Engineer: The target is an ABM domain-containing protein from Actinomycetes: MVMSMHWAEATPEQYDTVRDAVRWEEIPAAGGQMHVAWFDAQGLHVTDVWESQQAFETFFAERLAPAIQKAGITGAPDTSFHPLHRRHIAPDVSGAA

The starting nanobody, numbered sequentially along its chain, is: EVQLLESGGGEVQPGGSLRLSCAASGFTIRYMHLSWYRQAPGKQREWVSTISDDGRTKYAESVKGRFTISRDNAKNTLYLQMSSLRAEDTAVYYCAAGSFFLNSSYRRPPEAYLYWGQGTLVTVKP

Folding the sequences together gives this model.
């Protein structure tokens, strides 16, 4: 499952606050496989790969959303889910960057 | 730990009112699709009402105009205000929470809910 998410009102500082609070690199989300995040003029963009949509929804509800609320991020994300067709990771790519 | 806990059930006369609460712990309801279901003795569990994360509401035809669903995200709580109660409203009432990430889908099959409460009994005397 591929997830695309966009937060118009999230900042790099708020993202880092949430990452520090949730610690998903040290305490992995069940079913999480890949996470890519970037910022542009339209805010925060996220592309994830998950074993299932339900795995992501559980992580979001239990760990991510409380931290997002505490960090003061307002609004709701624009989110879409797509079937994974193929995943490939170059052999030299490590987990965290 | 994750929990949905209903309260506010009890006995009431026909035409009376009750307010049900459903308190969530272990997750936030802020981004959740929230529903009430009920199950009368010997019957299938039936949908009563849904409130989306943005506050839009839908009701089963049998309860329209009598029941009001609401949410308080700051208190992490879902409510059902029931009025003009009838004998056929007698049931165990359950709350359920599911993710609301799809913009067009507020009607989910029962399997799509992440969490269910244990229920609270409402009895409307004959």
């Amino acid at each position: 499952m591929v997830m695309s998410m966009h937060w118009a009102e999230a900042t790099p500082e708020q993202y880092d606050t949430v990452r520090d609070a949730v610690r998903w690199e040290e305490i992995p989300a069940a079913g999480g496989q890949m996470h890519v995040a970037w910022f542009d003029a339209q805010g925060l963009h996220v592309t994830d790969v998950w074993e299932s949509q339900q795995a992501f929804e559980t992580f979001f509800a239990e760990r991510l959303a409380p931290a997002i609320q505490k960090a003061g991020i307002t609004g709701a994300p624009d989110t879409s889910f797509h079937p994974l067709h193929r995943r490939h990771i170059a052999p030299d790519v490590s987990g965290a960057a | 730990e994750v929990q949905l806990l209903e309260s506010g059930g009890g006995e009431v006369q026909p035409g009376g009112s009750l307010r049900l609460s459903c308190a969530a712990s272990g997750f936030t309801i802020r981004y959740m699709h929230l529903s009430w279901y009920r199950q009368a003795p010997g019957k299938q569990r039936e949908w009563v009402s849904t409130i989306s994360d943005d506050g839009r509401t839908k009701y089963a035809e049998s309860v329209k105009g009598r029941f009001t669903i609401s949410r308080d995200n700051a208190k992490n709580t879902l409510y059902l205000q029931m009025s003009s109660l009838r004998a056929e409203d007698t049931a165990v009432y359950y709350c359920a929470a599911g993710s609301f990430f799809l913009n067009s889908s507020y009607r989910r099959p029962p399997e799509a809910y992440l969490y269910w409460g244990q229920g609270t009994l409402v009895t409307v005397k004959p």

Analyst: The structures are computed rather than measured, so read every effect on binding as a prediction.

Engineer: What happens with F27Y and F101L in the binder?

Analyst: Phe27, in CDR1, rests on the target's Ala61 and Glu62. Phe101, in CDR3, sits among target residues Met5, Phe56, Glu57, Phe60, Thr79 and Phe81. This candidate is expected to be a much weaker binder, so the start remains the working design. No reliable bound arrangement emerges. Leucine may underfill that largely hydrophobic pocket, though F27Y could also contribute.

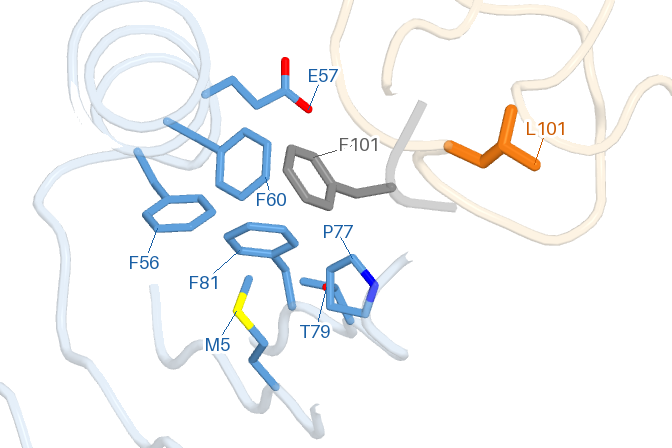
F101L is shown near target Met5, Phe56, Phe60 and Phe81, with the old side chain gray, the new one orange and target residues blue. Each close-up shows one of several predicted models, with close polar atoms joined by dashes; only those that persist from model to model count as bonds in the text.

Engineer: What about T28S with D53Y?

Analyst: Thr28, in CDR1, touches target Ala65 and Pro66 and hydrogen-bonds to Gln69. Asp53, in CDR2, has no lasting contact. The pair is predicted to be beneficial and enters the working design. Ser28 stays against Pro66 and forms a backbone-to-backbone hydrogen bond with target Ala61, while Tyr53 reaches target Ala76. The binder's Arg30 loses its bond to target Gly75. The new bond and added nonpolar contact may outweigh that loss, but neither edit can be credited alone.

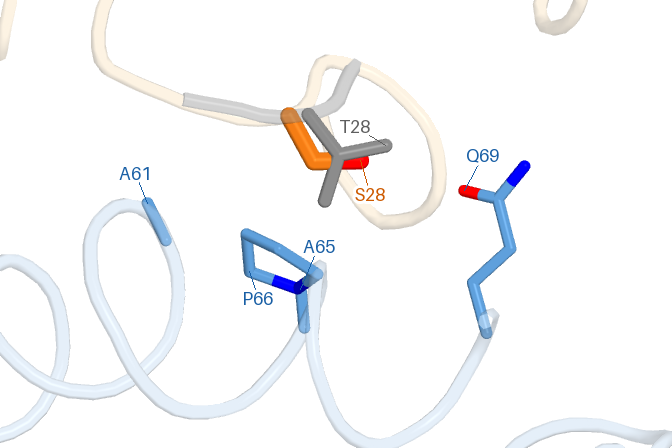
T28S is shown with target Ala61, Ala65, Pro66 and Gln69.

Engineer: How do I29L, R30L and Y31F fare in CDR1?

Analyst: Ile29 has no regular target partner, and Arg30 hydrogen-bonds to the backbone of target Ile73. Tyr31 lies against target Trp7, Phe60, Ala65, Ala76 and Pro77 and bonds to the Gly75 backbone. The set is predicted to be neutral and is not kept. Leu29 stays uninvolved, and Leu30 meets target Gln69. Phe31 retains most of the ring's contacts, trading target Pro77 for Ile68. Nonpolar packing may offset the lost hydrogen bonds.

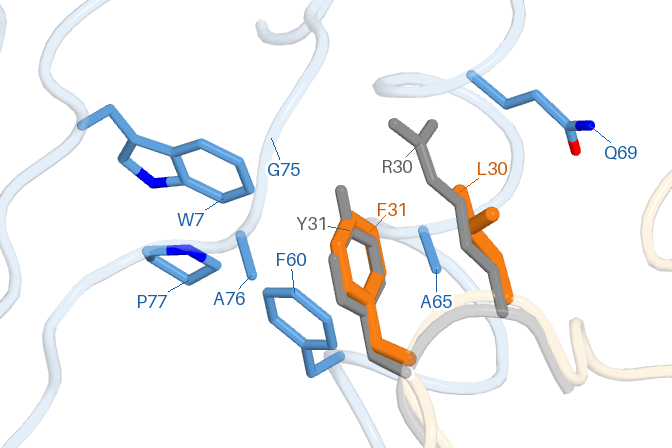
Y31F and R30L are shown with target Trp7, Phe60, Ala65, Gln69 and Gly75.

Engineer: And F101W alone?

Analyst: Phe101 occupies the pocket between the target's helix and strands. The predicted effect is strongly negative, and phenylalanine stays. The candidate cannot be placed on the target with confidence. Tryptophan is also aromatic and hydrophobic, so its larger ring system probably does not fit.

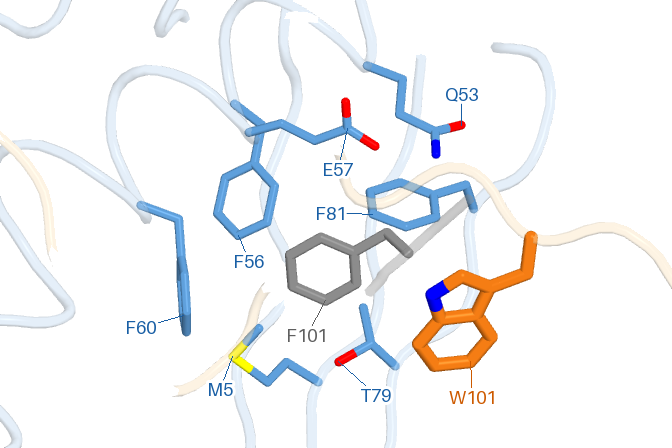
F101W is overlaid on the earlier design's pose, near target Met5, Phe56, Phe60 and Phe81.

Engineer: What do F100S, F101M and Y115R do in CDR3?

Analyst: Phe100 touches target Pro77, Phe101 fills the pocket, and Tyr115 both lies against and hydrogen-bonds to target Glu62. These edits are expected to reduce affinity sharply, leaving the working design unchanged. There is no dependable complex to inspect. Removing these aromatic rings together plausibly strips away too much packing, though each one's share is unknown.

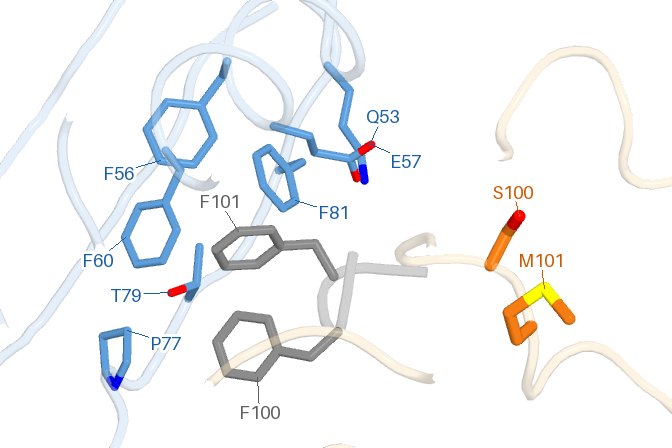
F101M and F100S are overlaid on the earlier design's pose, near target Phe56, Phe60, Pro77 and Phe81.

Engineer: How about M32Y and L114K?

Analyst: Met32, in CDR1, contacts target Ala61, and Leu114, in CDR3, lies along target Gln54 and Glu57. The pair is predicted to be highly deleterious and is dropped. The binding position becomes uncertain. Tyrosine might crowd the helix, or lysine might replace leucine's packing poorly despite the nearby negative charge.

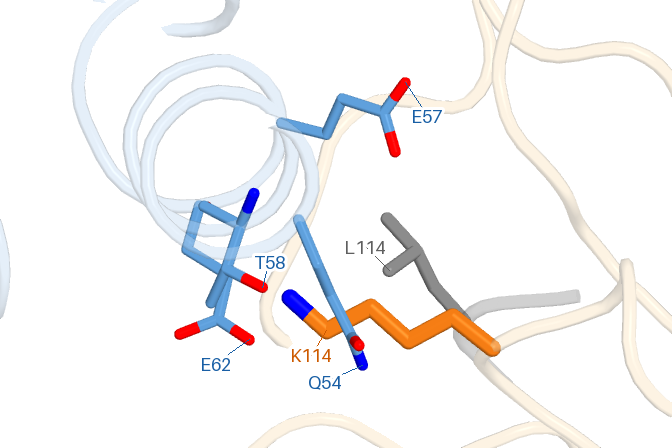
L114K is overlaid on the earlier design's pose, beside target Gln54, Glu57, Thr58 and Glu62.

Engineer: What if R30L and Y31F come without I29L?

Analyst: Arg30 and Tyr31 bond to the target backbone at Ile73 and Gly75, with the tyrosine ring against Trp7 and Phe60. Affinity is expected to stay about the same, so the working design stands. Leu30 again meets target Gln69, and Phe31 contacts target Trp7, Phe60, Ala65 and Ala76. This suggests that I29L matters little, and that the ring at 31 may count for more than its hydroxyl.

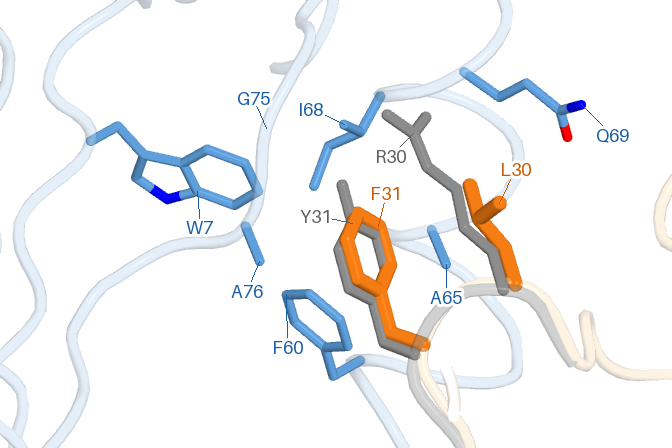
Y31F and R30L are shown with target Trp7, Phe60, Ile68, Gln69 and Ala76.

Engineer: What comes of F27L, F101K and L102Y?

Analyst: Phe27 rests on target Ala61 and Glu62, Phe101 is in the pocket, and its CDR3 neighbor Leu102 only grazes target Gln53 and Glu57. This candidate is expected to be a far weaker binder and is set aside. It has no convincing bound position. Burying lysine's charge among hydrophobic residues is a likely cost, although the other edits may add to it.

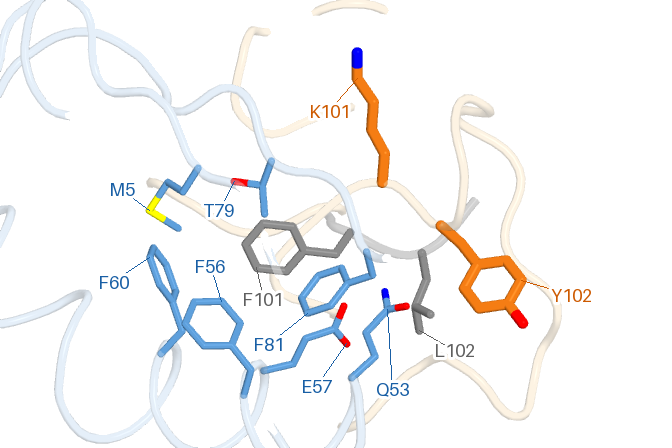
F101K and L102Y are shown with target Gln53, Phe56, Glu57, Phe60 and Phe81.

Engineer: And L102R alone?

Analyst: Leu102 makes just that glancing contact with target Gln53 and Glu57. The edit is expected to enhance affinity and joins the working design. Arg102 lies against Glu57 and forms a salt bridge with it. A long, positive side chain probably suits this acidic pocket rim better than leucine, whose side chain offers no polar partner.

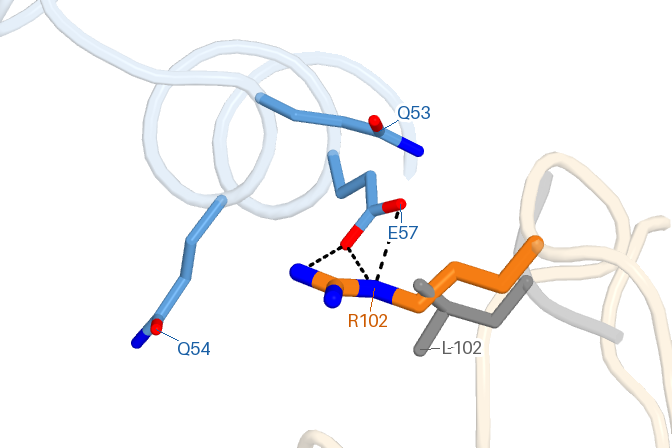
L102R is shown with target Gln53, Gln54 and Glu57.

Engineer: How do Y31L, F101Y and L114G compare?

Analyst: Tyr31 contacts target Trp7, Phe60, Ala65 and Ala76 and bonds to Gly75. Phe101 fills the pocket, now also touching target Pro77, and Leu114 covers target Gln54 and Glu57. The predicted effect is strongly negative, so none is carried forward. No trustworthy arrangement appears. Possible costs include the lost ring at 31, a hydroxyl buried at 101 and the missing side chain at 114.

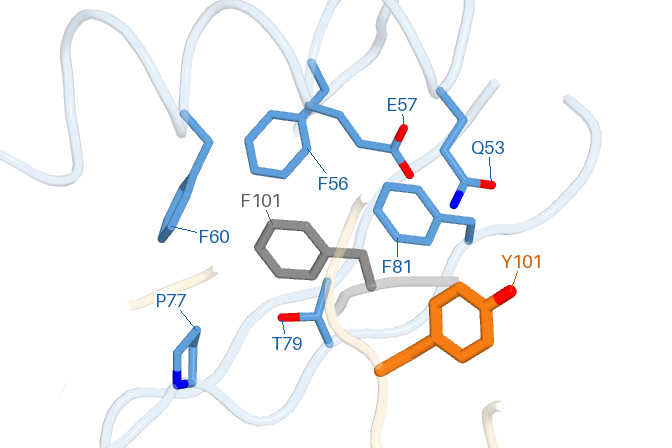
F101Y is overlaid on the earlier design's pose, near target Phe56, Phe60, Thr79 and Phe81.

Engineer: What about R30L, R102T and L114K?

Analyst: Arg30 bonds to target Ile73, Arg102 pairs with target Glu57, and Leu114 touches target Gln54 and Glu57. The combination is predicted to be deleterious and is not adopted. Leu30 meets target Gln69, Thr102 only brushes Glu57, and Lys114 shifts to target Thr58, where it hydrogen-bonds. Loosening the hold on Glu57 from both 102 and 114 may explain the decline.

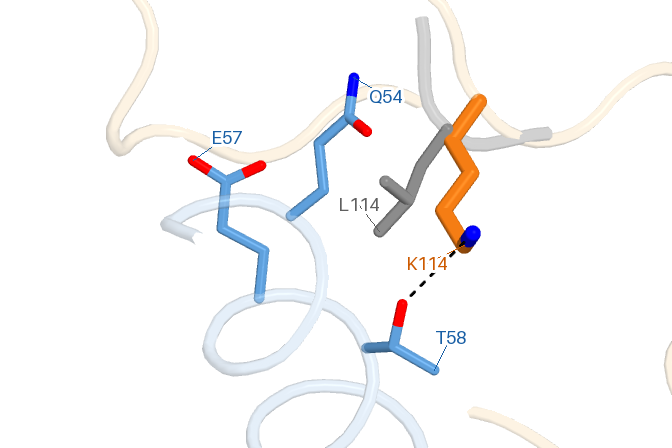
L114K is shown with target Gln54, Glu57 and Thr58.

Engineer: And R30T, F100M and R102T?

Analyst: Arg30 has its bond to target Ile73, Phe100 rests on target Ala76 and Pro77, and Arg102 has the salt bridge to target Glu57. The predicted effect is positive, and this becomes the working design. Thr30 touches and hydrogen-bonds to target Gln69, Met100 keeps the Ala76 contact, and Thr102 hydrogen-bonds to Glu57. The binder's Phe101 also gains a backbone hydrogen bond with target Gln53. These bonds may more than repay the lost ones, although no edit is isolated. Threonine engages Glu57 here but hardly does in the previous candidate, so its value seems to depend on the surrounding residues.

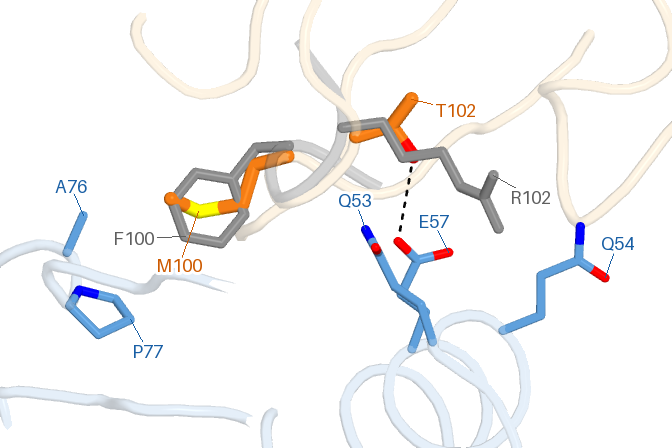
R102T and F100M are shown with target Gln53, Glu57, Ala76 and Pro77.

Engineer: What happens with G26K, Y31W and M32L in CDR1?

Analyst: Gly26 skims target Glu62, and Met32 touches target Ala61. Tyr31 contacts target Trp7, Phe60, Ala65 and Pro77 and bonds to Gly75. The edits are expected to reduce affinity greatly and are discarded. Lys26 still only skims Glu62, and Leu32 scarcely reaches Ala61. Trp31 keeps the Gly75 bond and exchanges Pro77 for target Ile68, Gln69 and Ala76. Elsewhere in the binder, Ser99 gains a hydrogen bond to target Glu57, while Tyr115 loses its packing against Glu62. These contacts do not readily explain so large a decline.

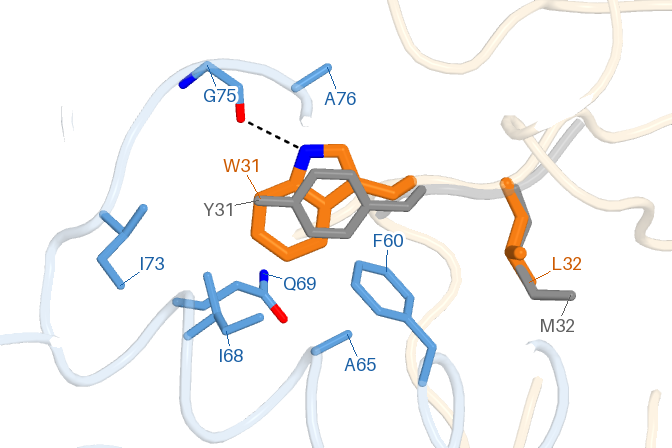
Y31W and M32L are shown with target Phe60, Ala65, Ile68, Gln69 and Gly75.

Engineer: How does Y31M fare alone?

Analyst: Tyr31 spans the target from Trp7 and Phe60 to the Gly75 backbone. The edit is predicted to be strongly deleterious, so tyrosine stays. Met31 still reaches target Trp7, Phe60 and Pro77 but loses Ala65 and the hydrogen bond. Phenylalanine also lacks that bond, yet is tolerated alongside R30L in an earlier working design, so the missing flat, rigid ring is the likelier cause.

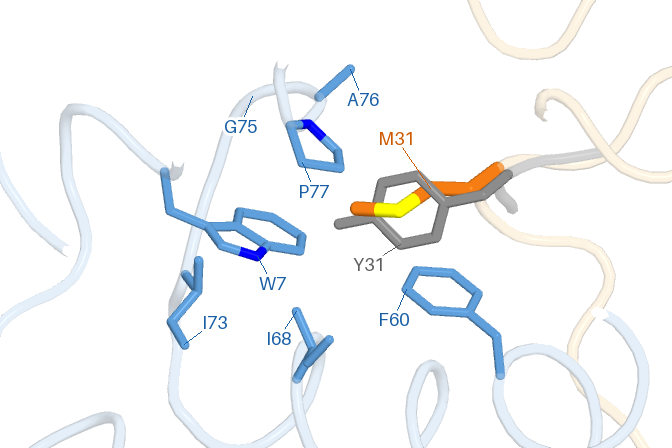
Y31M is shown with target Trp7, Phe60, Gly75 and Pro77.

Engineer: What about S99Y?

Analyst: Ser99, in CDR3, sits against target Glu57. This candidate is expected to be a much weaker binder, and serine is retained. Its placement on the target is unresolved. There is probably too little room here for a bulky ring.

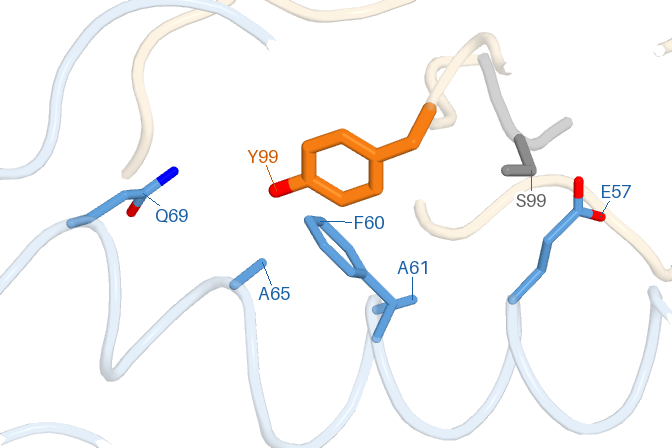
S99Y is shown with target Glu57, Phe60 and Ala61.

Engineer: And S28T, F101H and L114V?

Analyst: Ser28 hydrogen-bonds to target Ala61 and Gln69 and touches Pro66. Phe101 fills the pocket and bonds to target Gln53, while Leu114 lies on target Gln54 and Glu57. The predicted effect is strongly negative, and the working design holds. Thr28 keeps the Ala61 bond and Val114 keeps leucine's partners, but His101 merely grazes target Thr79. The binder also loses Thr30's packing on Gln69 and the hydrogen bonds from Tyr31 and Thr102. The smaller, polar histidine probably fails to anchor the pocket, though the other edits may contribute.

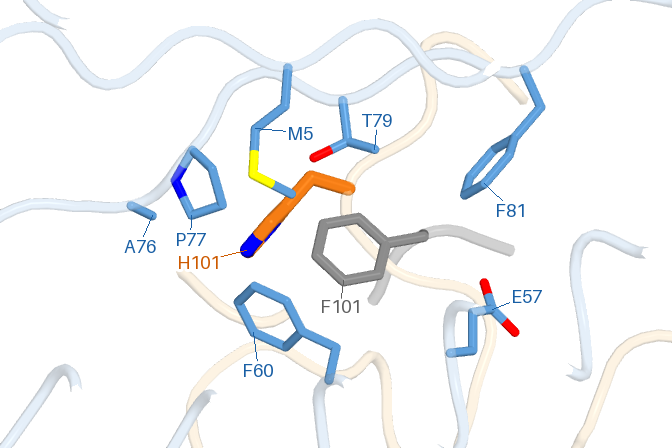
F101H is shown with target Met5, Phe60, Thr79 and Phe81.

Engineer: Which design comes out best overall?

Analyst: The one carrying T28S, R30T, D53Y, F100M and L102T relative to the start. It is expected to be a much stronger binder than the starting nanobody, and its interface is modeled with confidence.

Its sequence is: EVQLLESGGGEVQPGGSLRLSCAASGFSITYMHLSWYRQAPGKQREWVSTISYDGRTKYAESVKGRFTISRDNAKNTLYLQMSSLRAEDTAVYYCAAGSMFTNSSYRRPPEAYLYWGQGTLVTVKP

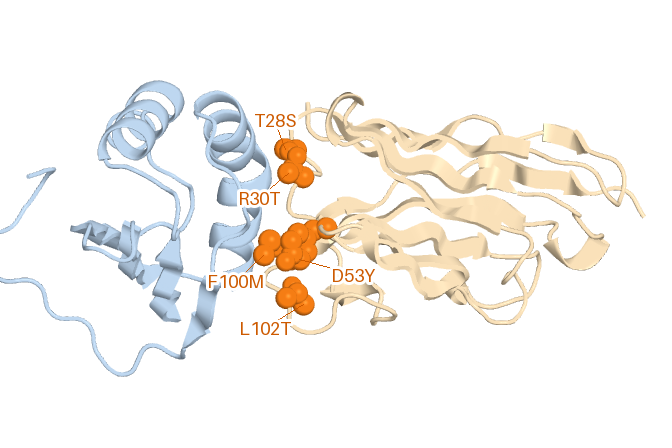
The final complex is shown with the target pale blue, the binder pale orange and side chains that differ from the start as orange spheres.

Engineer: What does this target want from a binder?

Analyst: The predictions favor aromatic anchors at binder positions 101 and 31. Phenylalanine at 101 suits the pocket lined by target Met5, Phe56, Phe60 and Phe81. Every candidate replacing it fares far worse, though only tryptophan is tried alone. At 31, they favor tyrosine, or possibly phenylalanine, against target Trp7 and Phe60.

Around those anchors, they favor polar partners: Ser28 and Thr30 for target Gln69, and arginine or, in the right setting, threonine at 102 for target Glu57. The best design also places Tyr53 and Met100 on target Ala76 and keeps the binder's Phe27, Met32, Leu114 and Tyr115 along the helix, though the evidence for these comes from combined edits.

They argue against a bulky ring at 99, methionine at 31 and, less directly, tryptophan at 31 or lysine at 114. Above all, they disfavor changing the size or polarity of the side chain at 101.